# Design review: a helical minibinder against a bacterial outer membrane β-barrel protein

Target sequence: MKRIVLVTLAVALMAGPAFGQGFGVRAGVSIDPDQFHFGGHYDVGAIATNLRLVPNIEIGLGNDITLICLNGDLLYDFPDTPWSVGGELGVNIAKYDFPAGYVGDDSDTNIGLSAVGDYRLTLNSGKTLLLEAKLGISDSPDFKFTVGWNF

Starting binder sequence: DEEFRRLIKRMKKFFKKMAKDLAEIYFKNKKKMSPKELEKLLRKYLEKEEKEFLRHMEELVKYFAREMAKQ

Predicted structure:
Amino acid sequence: MKRIVLVTLAVALMAGPAFGQGFGVRAGVSIDPDQFHFGGHYDVGAIATNLRLVPNIEIGLGNDITLICLNGDLLYDFPDTPWSVGGELGVNIAKYDFPAGYVGDDSDTNIGLSAVGDYRLTLNSGKTLLLEAKLGISDSPDFKFTVGWNF
Amino acid sequence: DEEFRRLIKRMKKFFKKMAKDLAEIYFKNKKKMSPKELEKLLRKYLEKEEKEFLRHMEELVKYFAREMAKQ
Repeated sequence: MKRIVLVTLAVALMAGPAFGQGFGVRAGVSIDPDQFHFGGHYDVGAIATNLRLVPNIEIGLGNDITLICLNGDLLYDFPDTPWSVGGELGVNIAKYDFPAGYVGDDSDTNIGLSAVGDYRLTLNSGKTLLLEAKLGISDSPDFKFTVGWNF
Repeated sequence: DEEFRRLIKRMKKFFKKMAKDLAEIYFKNKKKMSPKELEKLLRKYLEKEEKEFLRHMEELVKYFAREMAKQ
């Protein structure tokens, strides 16, 4: 588990400067399960008028469960506002920290579906701070609050 | 790893507080202000929190960088 987290974080950190704008880091909290999560995203940009594709990775850390989410978000940007709404499809891999000697599967993989709401704020630094809420519809955390920061 | 668990606990506390603060600012002021005035208030709060957010992210990065160096 630590190795997967280390590789993911290292890739995100090394890729940030190399890819330039559109790349960001993110962190936040979730409910059901109750976790801290962090990760990275890449804003591919508009694939159609006011529609953006934002692949992202989120790793949730809580008591006995690590949740690795490989997500694709499709967001509609409301014209002339900082608001966006959309949906997320994710491959959600749950890793369980069972006691030694346990016999059985220690992981579970599901396809998750969530509704996403975003608010973008351009700070005095010129960087974009992202406030994001995700509501789980199927096989996803019930709620995520995420703060993102674009390079 | 005990250091990692303490780090995660601090991170959870920080982000839960931020969510609460934002909700408080919004709901206390939404009927007292125009949307533009409320956005200005949220901006002020978030300008202050940006430095703390980045400090927490840096702490997380430093932790994993040290762990990678051991590998």

The target was an outer membrane β-barrel domain-containing protein from an unclassified bacterium. The 71-residue binder laid two helices across a largely hydrophobic face of its strands. Helix 1 covered target V29, F36 and F145 and reached the loop residue D34, while helix 2 ran from target L121 past W149 to the target's N-terminal helix.

All structures and binding effects here were computed, not measured. Each variant made one change to the parent, the best design at that point.

## 1. D to Y at position 1

Binder D1, in the loop that starts the chain, had no steady contact with the target. With tyrosine there, predicted binding was down against the parent. The variant could not be placed with confidence, and the contacts did not explain why.

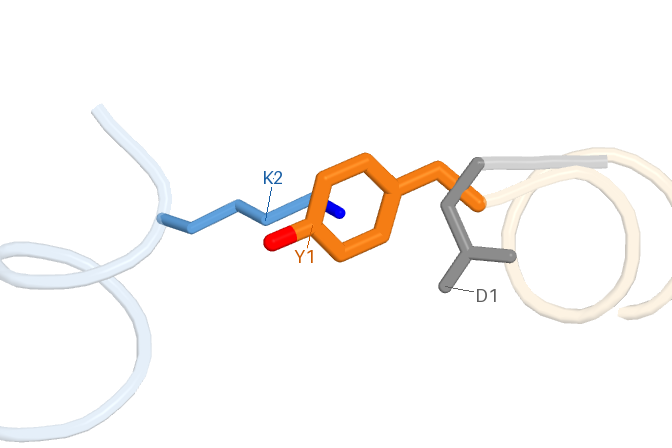
D to Y at position 1, laid onto the parent's pose near target K2, with the old side chain gray, the new one orange and the target residue blue. Only one of the repeated predictions is pictured each time, with dashes for its possible hydrogen bonds; the discussion ignores those that don't recur across predictions.

## 2. V to L at position 61

Binder V61, in helix 2, rested against target L13. The predicted outcome for leucine was a gain of affinity, and the change was carried forward. The leucine had no steady target contact, and binder F64 lost target L6, so the contacts left the gain unexplained.

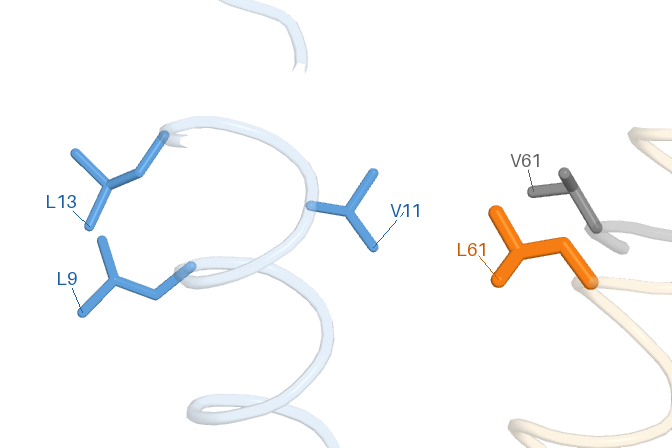
V to L at position 61, with target L9, V11 and L13.

## 3. R to L at position 43

Binder R43, in helix 2, lay against target L121 and hydrogen-bonded to the backbone of T122. Following the change to leucine, the binder was expected to bind far less tightly. No reliable pose emerged. Leucine's side chain cannot donate a hydrogen bond, so a polar anchor on the strand was probably lost.

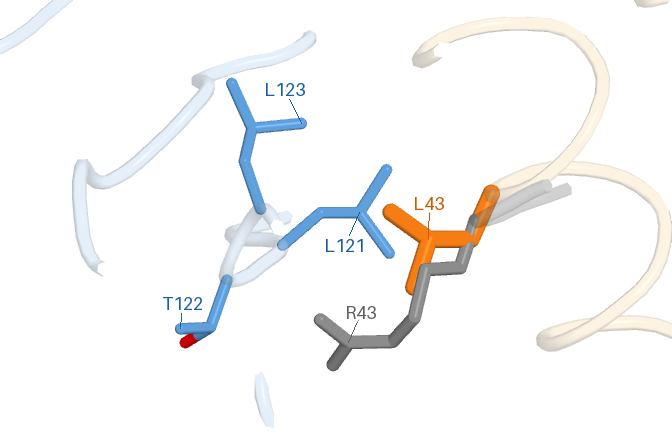
R to L at position 43, with target L121, T122 and L123.

## 4. L to E at position 54

Binder L54, in helix 2, leaned on target W149. The consequence of glutamate for modelled complex formation was a loss. The binder's placement became uncertain, plausibly because a carboxylate is a poor substitute for leucine's branched hydrocarbon against an indole ring.

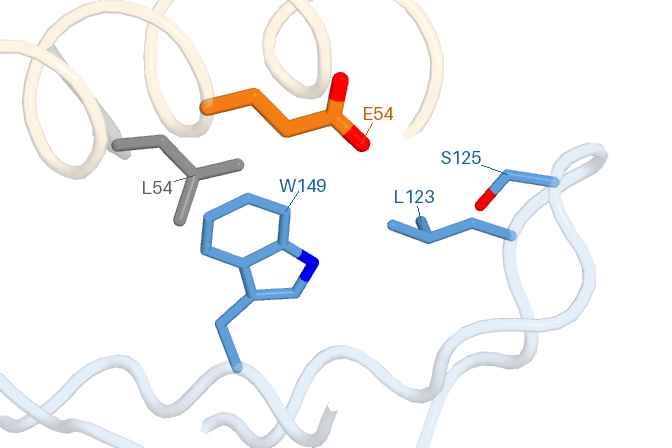
L to E at position 54, with target L123, S125 and W149.

## 5. E to N at position 47

Binder E47, in helix 2, touched target L123 and N124 and hydrogen-bonded to the N124 backbone. Swapped into the parent, asparagine greatly boosted predicted binding and was kept.

N47 made the same contacts. Elsewhere, target L121 traded binder R43 and L46 for E39, and binder F64 regained target L6. A shorter, neutral amide may have met the target loop's backbone without the cost of burying a charge.

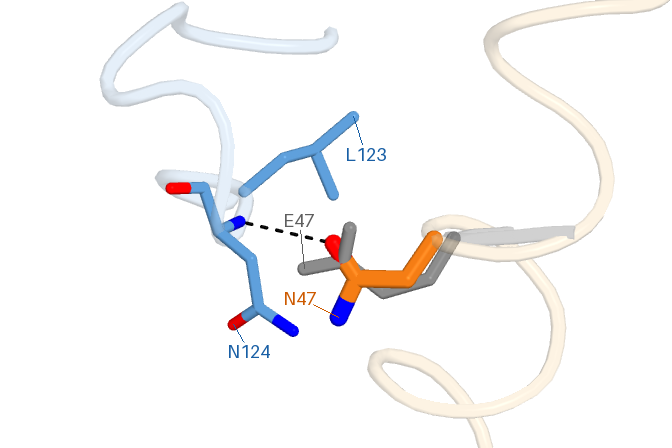
E to N at position 47, with target L123 and N124.

## 6. L to M at position 54

Binder L54 still sat against target W149 in the new parent. The methionine variant was dropped, as it was predicted to bind far worse. M54 kept that contact, but binder K12 lost target V29, and binder L61 lost a contact it had by then made with target L13. Hydrophobicity alone seemed insufficient here, and leucine's branched, less flexible shape may have mattered.

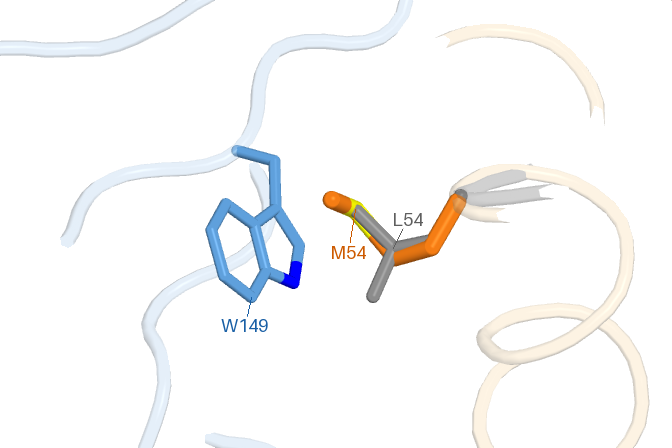
L to M at position 54, with target W149.

## 7. E to W at position 39

Binder E39, early in helix 2, touched target L121. Tryptophan at this position sent computed binding far below the parent's. There was no trustworthy pose to inspect. The large ring may have crowded the edge of the site, or the binder may have depended on glutamate's charge.

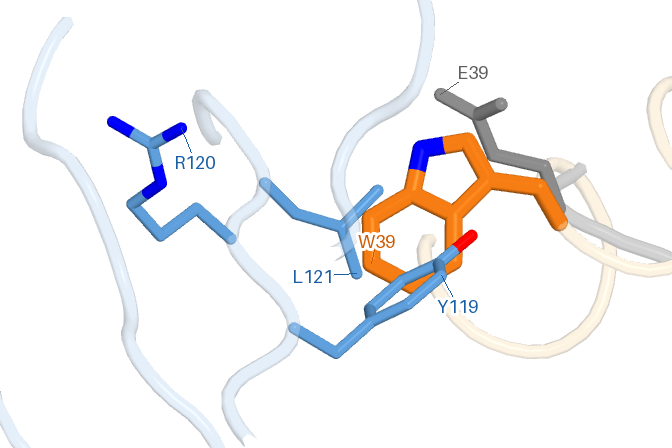
E to W at position 39, laid onto the parent's pose, with target Y119, R120 and L121.

## 8. K to G at position 16

Binder K16, in helix 1, contacted target V29 and formed a salt bridge with D34. For glycine, the prediction was a loss of affinity.

G16 only grazed target V29, which binder K12 and F15 both lost, and F15 also left target V147. New contacts from binder R43 to target L121 and binder M57 to target V25 did not compensate. Glycine probably loosened the helix as well as removing the side chain.

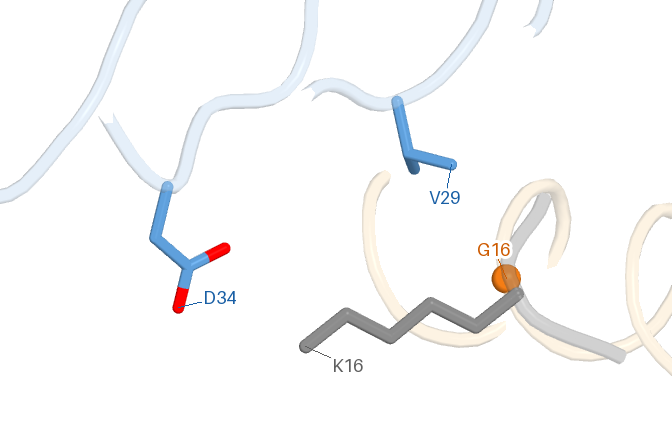
K to G at position 16, with target V29 and D34.

## 9. A to F at position 19

Binder A19, in helix 1, sat against target F145. After the change to phenylalanine, the binder was predicted to hold the target much less tightly. F19 touched target F143 as well as F145, and binder L46 regained target L121, so lost contacts were not the explanation. A small residue may have let the helix sit closer to the sheet.

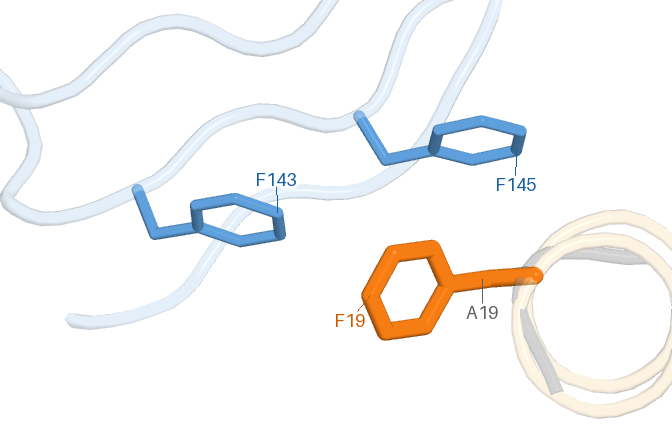
A to F at position 19, with target F143 and F145.

## 10. E to F at position 39

The parent's E39 lay against target L121. Phenylalanine's computed effect on complex formation was a large loss. The variant found no well-defined position on the target. As with tryptophan, either aromatic bulk or the missing charge could have been responsible.

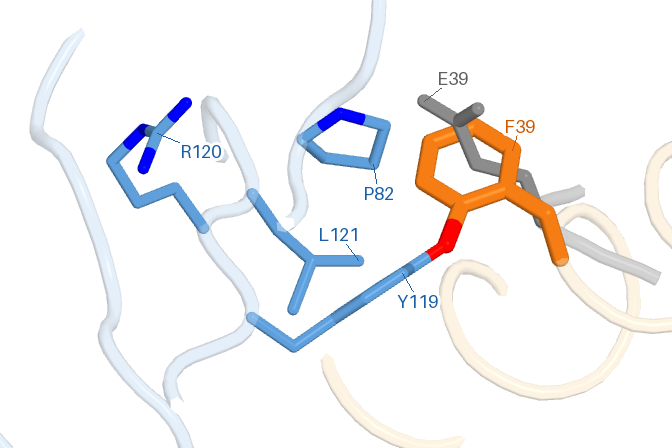
E to F at position 39, with target P82, Y119, R120 and L121.

## 11. L to A at position 61

In this parent, binder L61 contacted target L13. Substituting alanine impaired predicted binding. A61 scarcely reached L13, although binder R43 picked up target L121 and binder M57 picked up target V25. Since leucine outperformed both valine and alanine, a longer nonpolar side chain seemed to suit the spot facing the target's N-terminal helix.

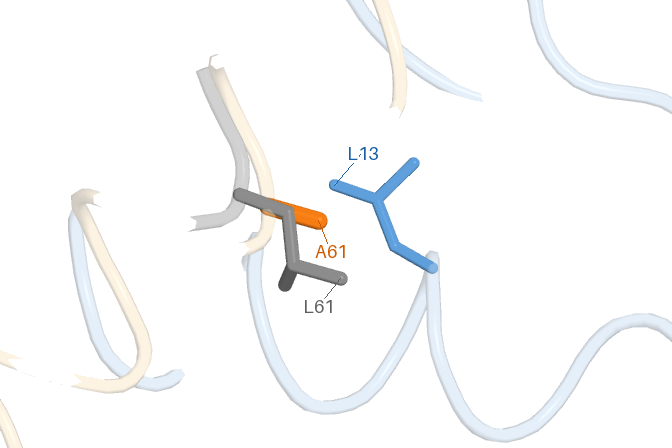
L to A at position 61, with target L13.

## 12. K to A at position 12

Binder K12, in helix 1, lay across target V29, Q35 and F36 and formed a salt bridge with D34. The alanine variant was set aside, with far worse predicted binding. It could not be positioned reliably. Alanine removed both the positive charge and the long aliphatic stem, and either could have mattered.

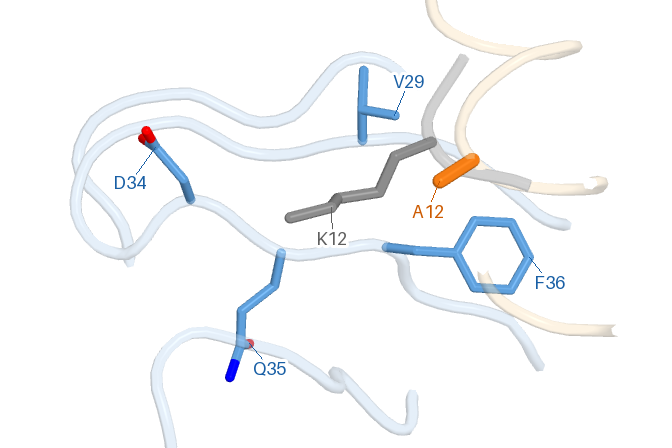
K to A at position 12, with target V29, D34, Q35 and F36.

## 13. M to W at position 57

Binder M57, in helix 2, touched target A27. With tryptophan in its place, modelled binding was sharply down from the parent. W57 reached target L9, V25, R26, A27 and F38, but binder F15 lost target V29 and binder L60 lost target F36. The indole may have acted as a wedge, gaining contacts at its neighbours' expense.

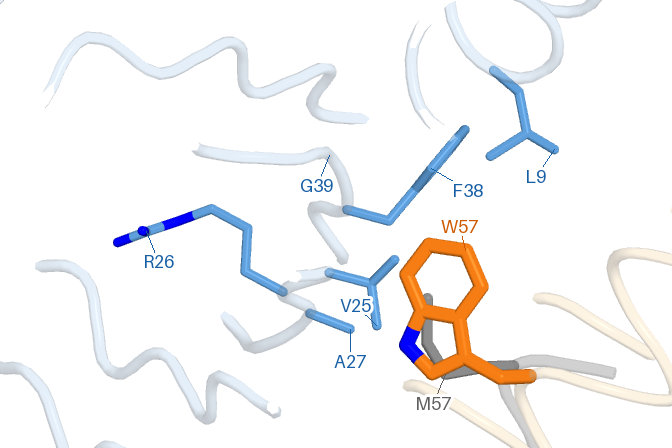
M to W at position 57, with target L9, V25, R26, A27, F38 and G39.

## 14. L to F at position 22

Binder L22, in helix 1, rested on target L131 and F145. The predicted result for phenylalanine was higher affinity, and this variant became the parent.

F22 kept target L131 and exchanged F145 for W83 and Y119. Binder E39, R43 and F53 gained target P82, L121 and V25, respectively. Binder I8 lost target L61, and binder K16 lost its salt bridge to target D34. The ring probably fitted an aromatic patch beyond leucine's reach, outweighing those losses.

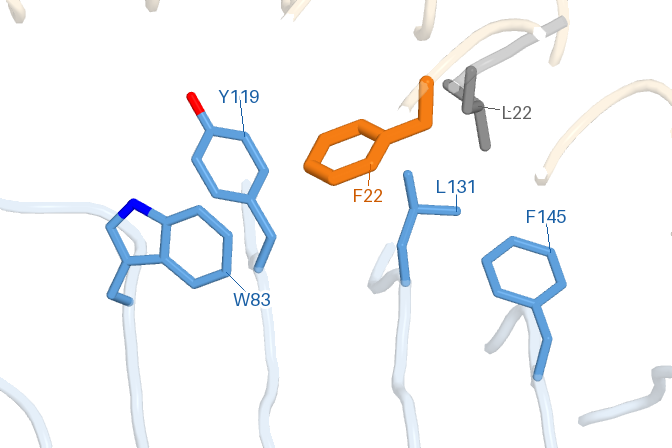
L to F at position 22, with target W83, Y119, L131 and F145.

## 15. M to H at position 18

Binder M18, in helix 1, covered target F145 and V147. Once changed to histidine, the binder was expected to bind much more weakly. Its pose was uncertain. A rigid, polar imidazole was probably ill suited to a nonpolar surface that methionine could mould itself to.

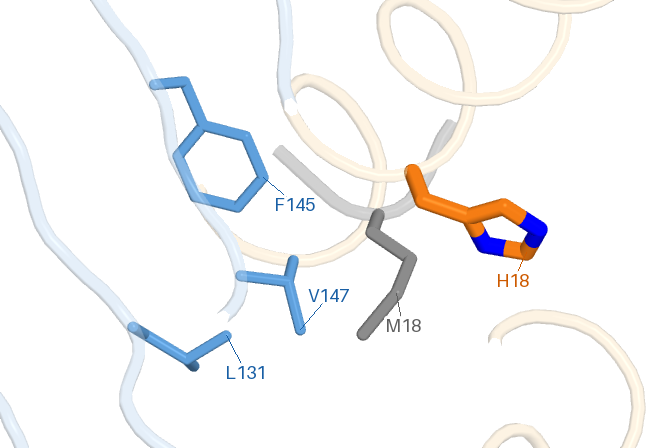
M to H at position 18, with target L131, F145 and V147.

## 16. F to L at position 15

Binder F15, in helix 1, spanned target A27, G28, V29, F36 and V147. Leucine made essentially no difference to predicted complex formation, and the parent kept phenylalanine.

L15 touched the same residues. Binder L46 gained target Y119 and L123, binder F53 moved from target V25 to A27, and binder K12 lost target Q35. This patch apparently needed hydrophobic cover more than an aromatic ring.

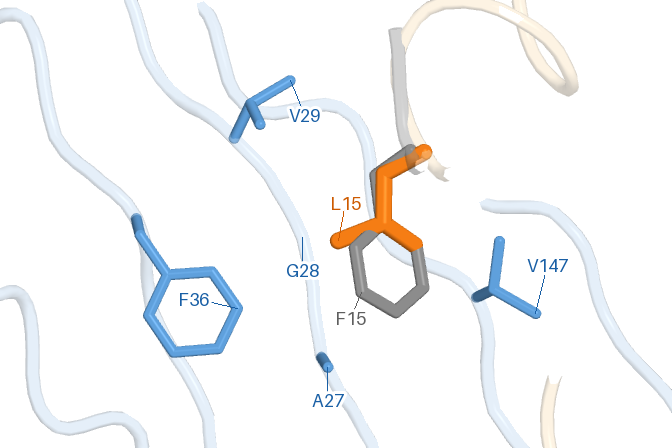
F to L at position 15, with target A27, G28, V29, F36 and V147.

## 17. L to I at position 46

Binder L46, in helix 2, nestled against target L129 and L131. Placed in the parent, isoleucine severely impaired modelled binding. No dependable pose was found. The two residues are isomers, but isoleucine branches next to the backbone, which may have disturbed both the helix and its fit to the target's leucines.

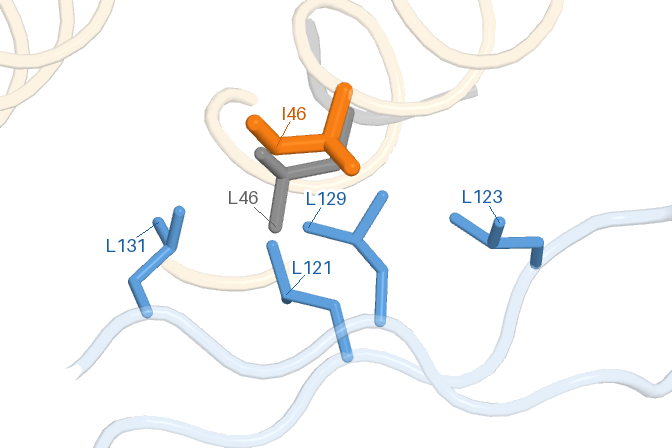
L to I at position 46, with target L121, L123, L129 and L131.

## 18. E to L at position 39

Binder E39 now touched target P82 as well as L121. The leucine variant was dropped, with binding computed to be far worse. Its placement was unresolved. Aliphatic and aromatic replacements had all lost heavily, suggesting that glutamate's charge or polarity mattered more than its size.

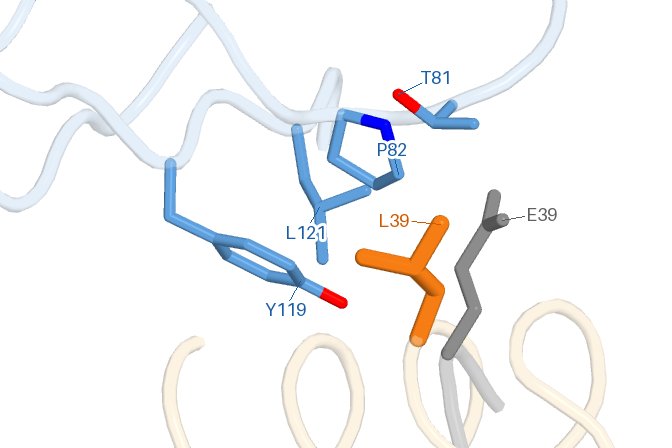
E to L at position 39, laid onto the parent's pose, with target T81, P82, Y119 and L121.

## 19. K to E at position 12

Binder K12 still contacted target V29, Q35 and F36 and paired with D34. With glutamate there, predicted binding fell far below the parent's. E12 kept target V29 and F36 but lost Q35 and the salt bridge, and it probably repelled D34. Together with the alanine result, this pointed to the positive charge as the important feature.

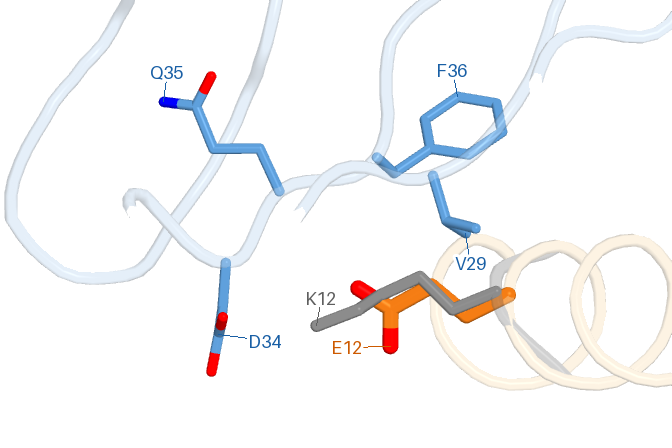
K to E at position 12, with target V29, D34, Q35 and F36.

## The final design

The best design was variant 14, which carried V to L at position 61, E to N at position 47 and L to F at position 22. It was predicted to bind far better than the start, with a confidently modelled interface.

Final binder sequence: DEEFRRLIKRMKKFFKKMAKDFAEIYFKNKKKMSPKELEKLLRKYLNKEEKEFLRHMEELLKYFAREMAKQ

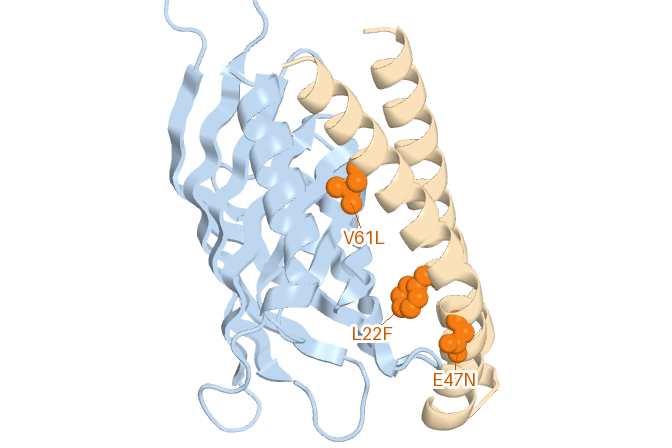
The whole final complex, with the target pale blue, the binder pale orange and the side chains that differ from the start as orange spheres.

## What this target wants from a binder

The predictions favored closely fitted hydrophobic side chains over the strands. On binder helix 1, that meant phenylalanine or leucine at 15, methionine over histidine at 18, a small residue at 19, and phenylalanine at 22 against target W83 and Y119. On helix 2, they favored leucine at 46 against target L129 and L131, at 54 against target W149, and at 61, which finished beside target M14.

They also favored polar residues around that core: binder K12 paired with target D34, and binder R43 and N47 hydrogen-bonded to the target backbone at T122 and N124. Glutamate was preferred at binder position 39 to every hydrophobic replacement tried.

The changes to avoid, by these predictions, were stripping those polar groups, putting glycine at binder position 16 or tyrosine at 1, and adding large rings at 19 or 57, where extra contacts came with much weaker modelled binding. Even conservative changes at 46 and 54 were costly, so shape appeared to matter there as much as hydrophobicity.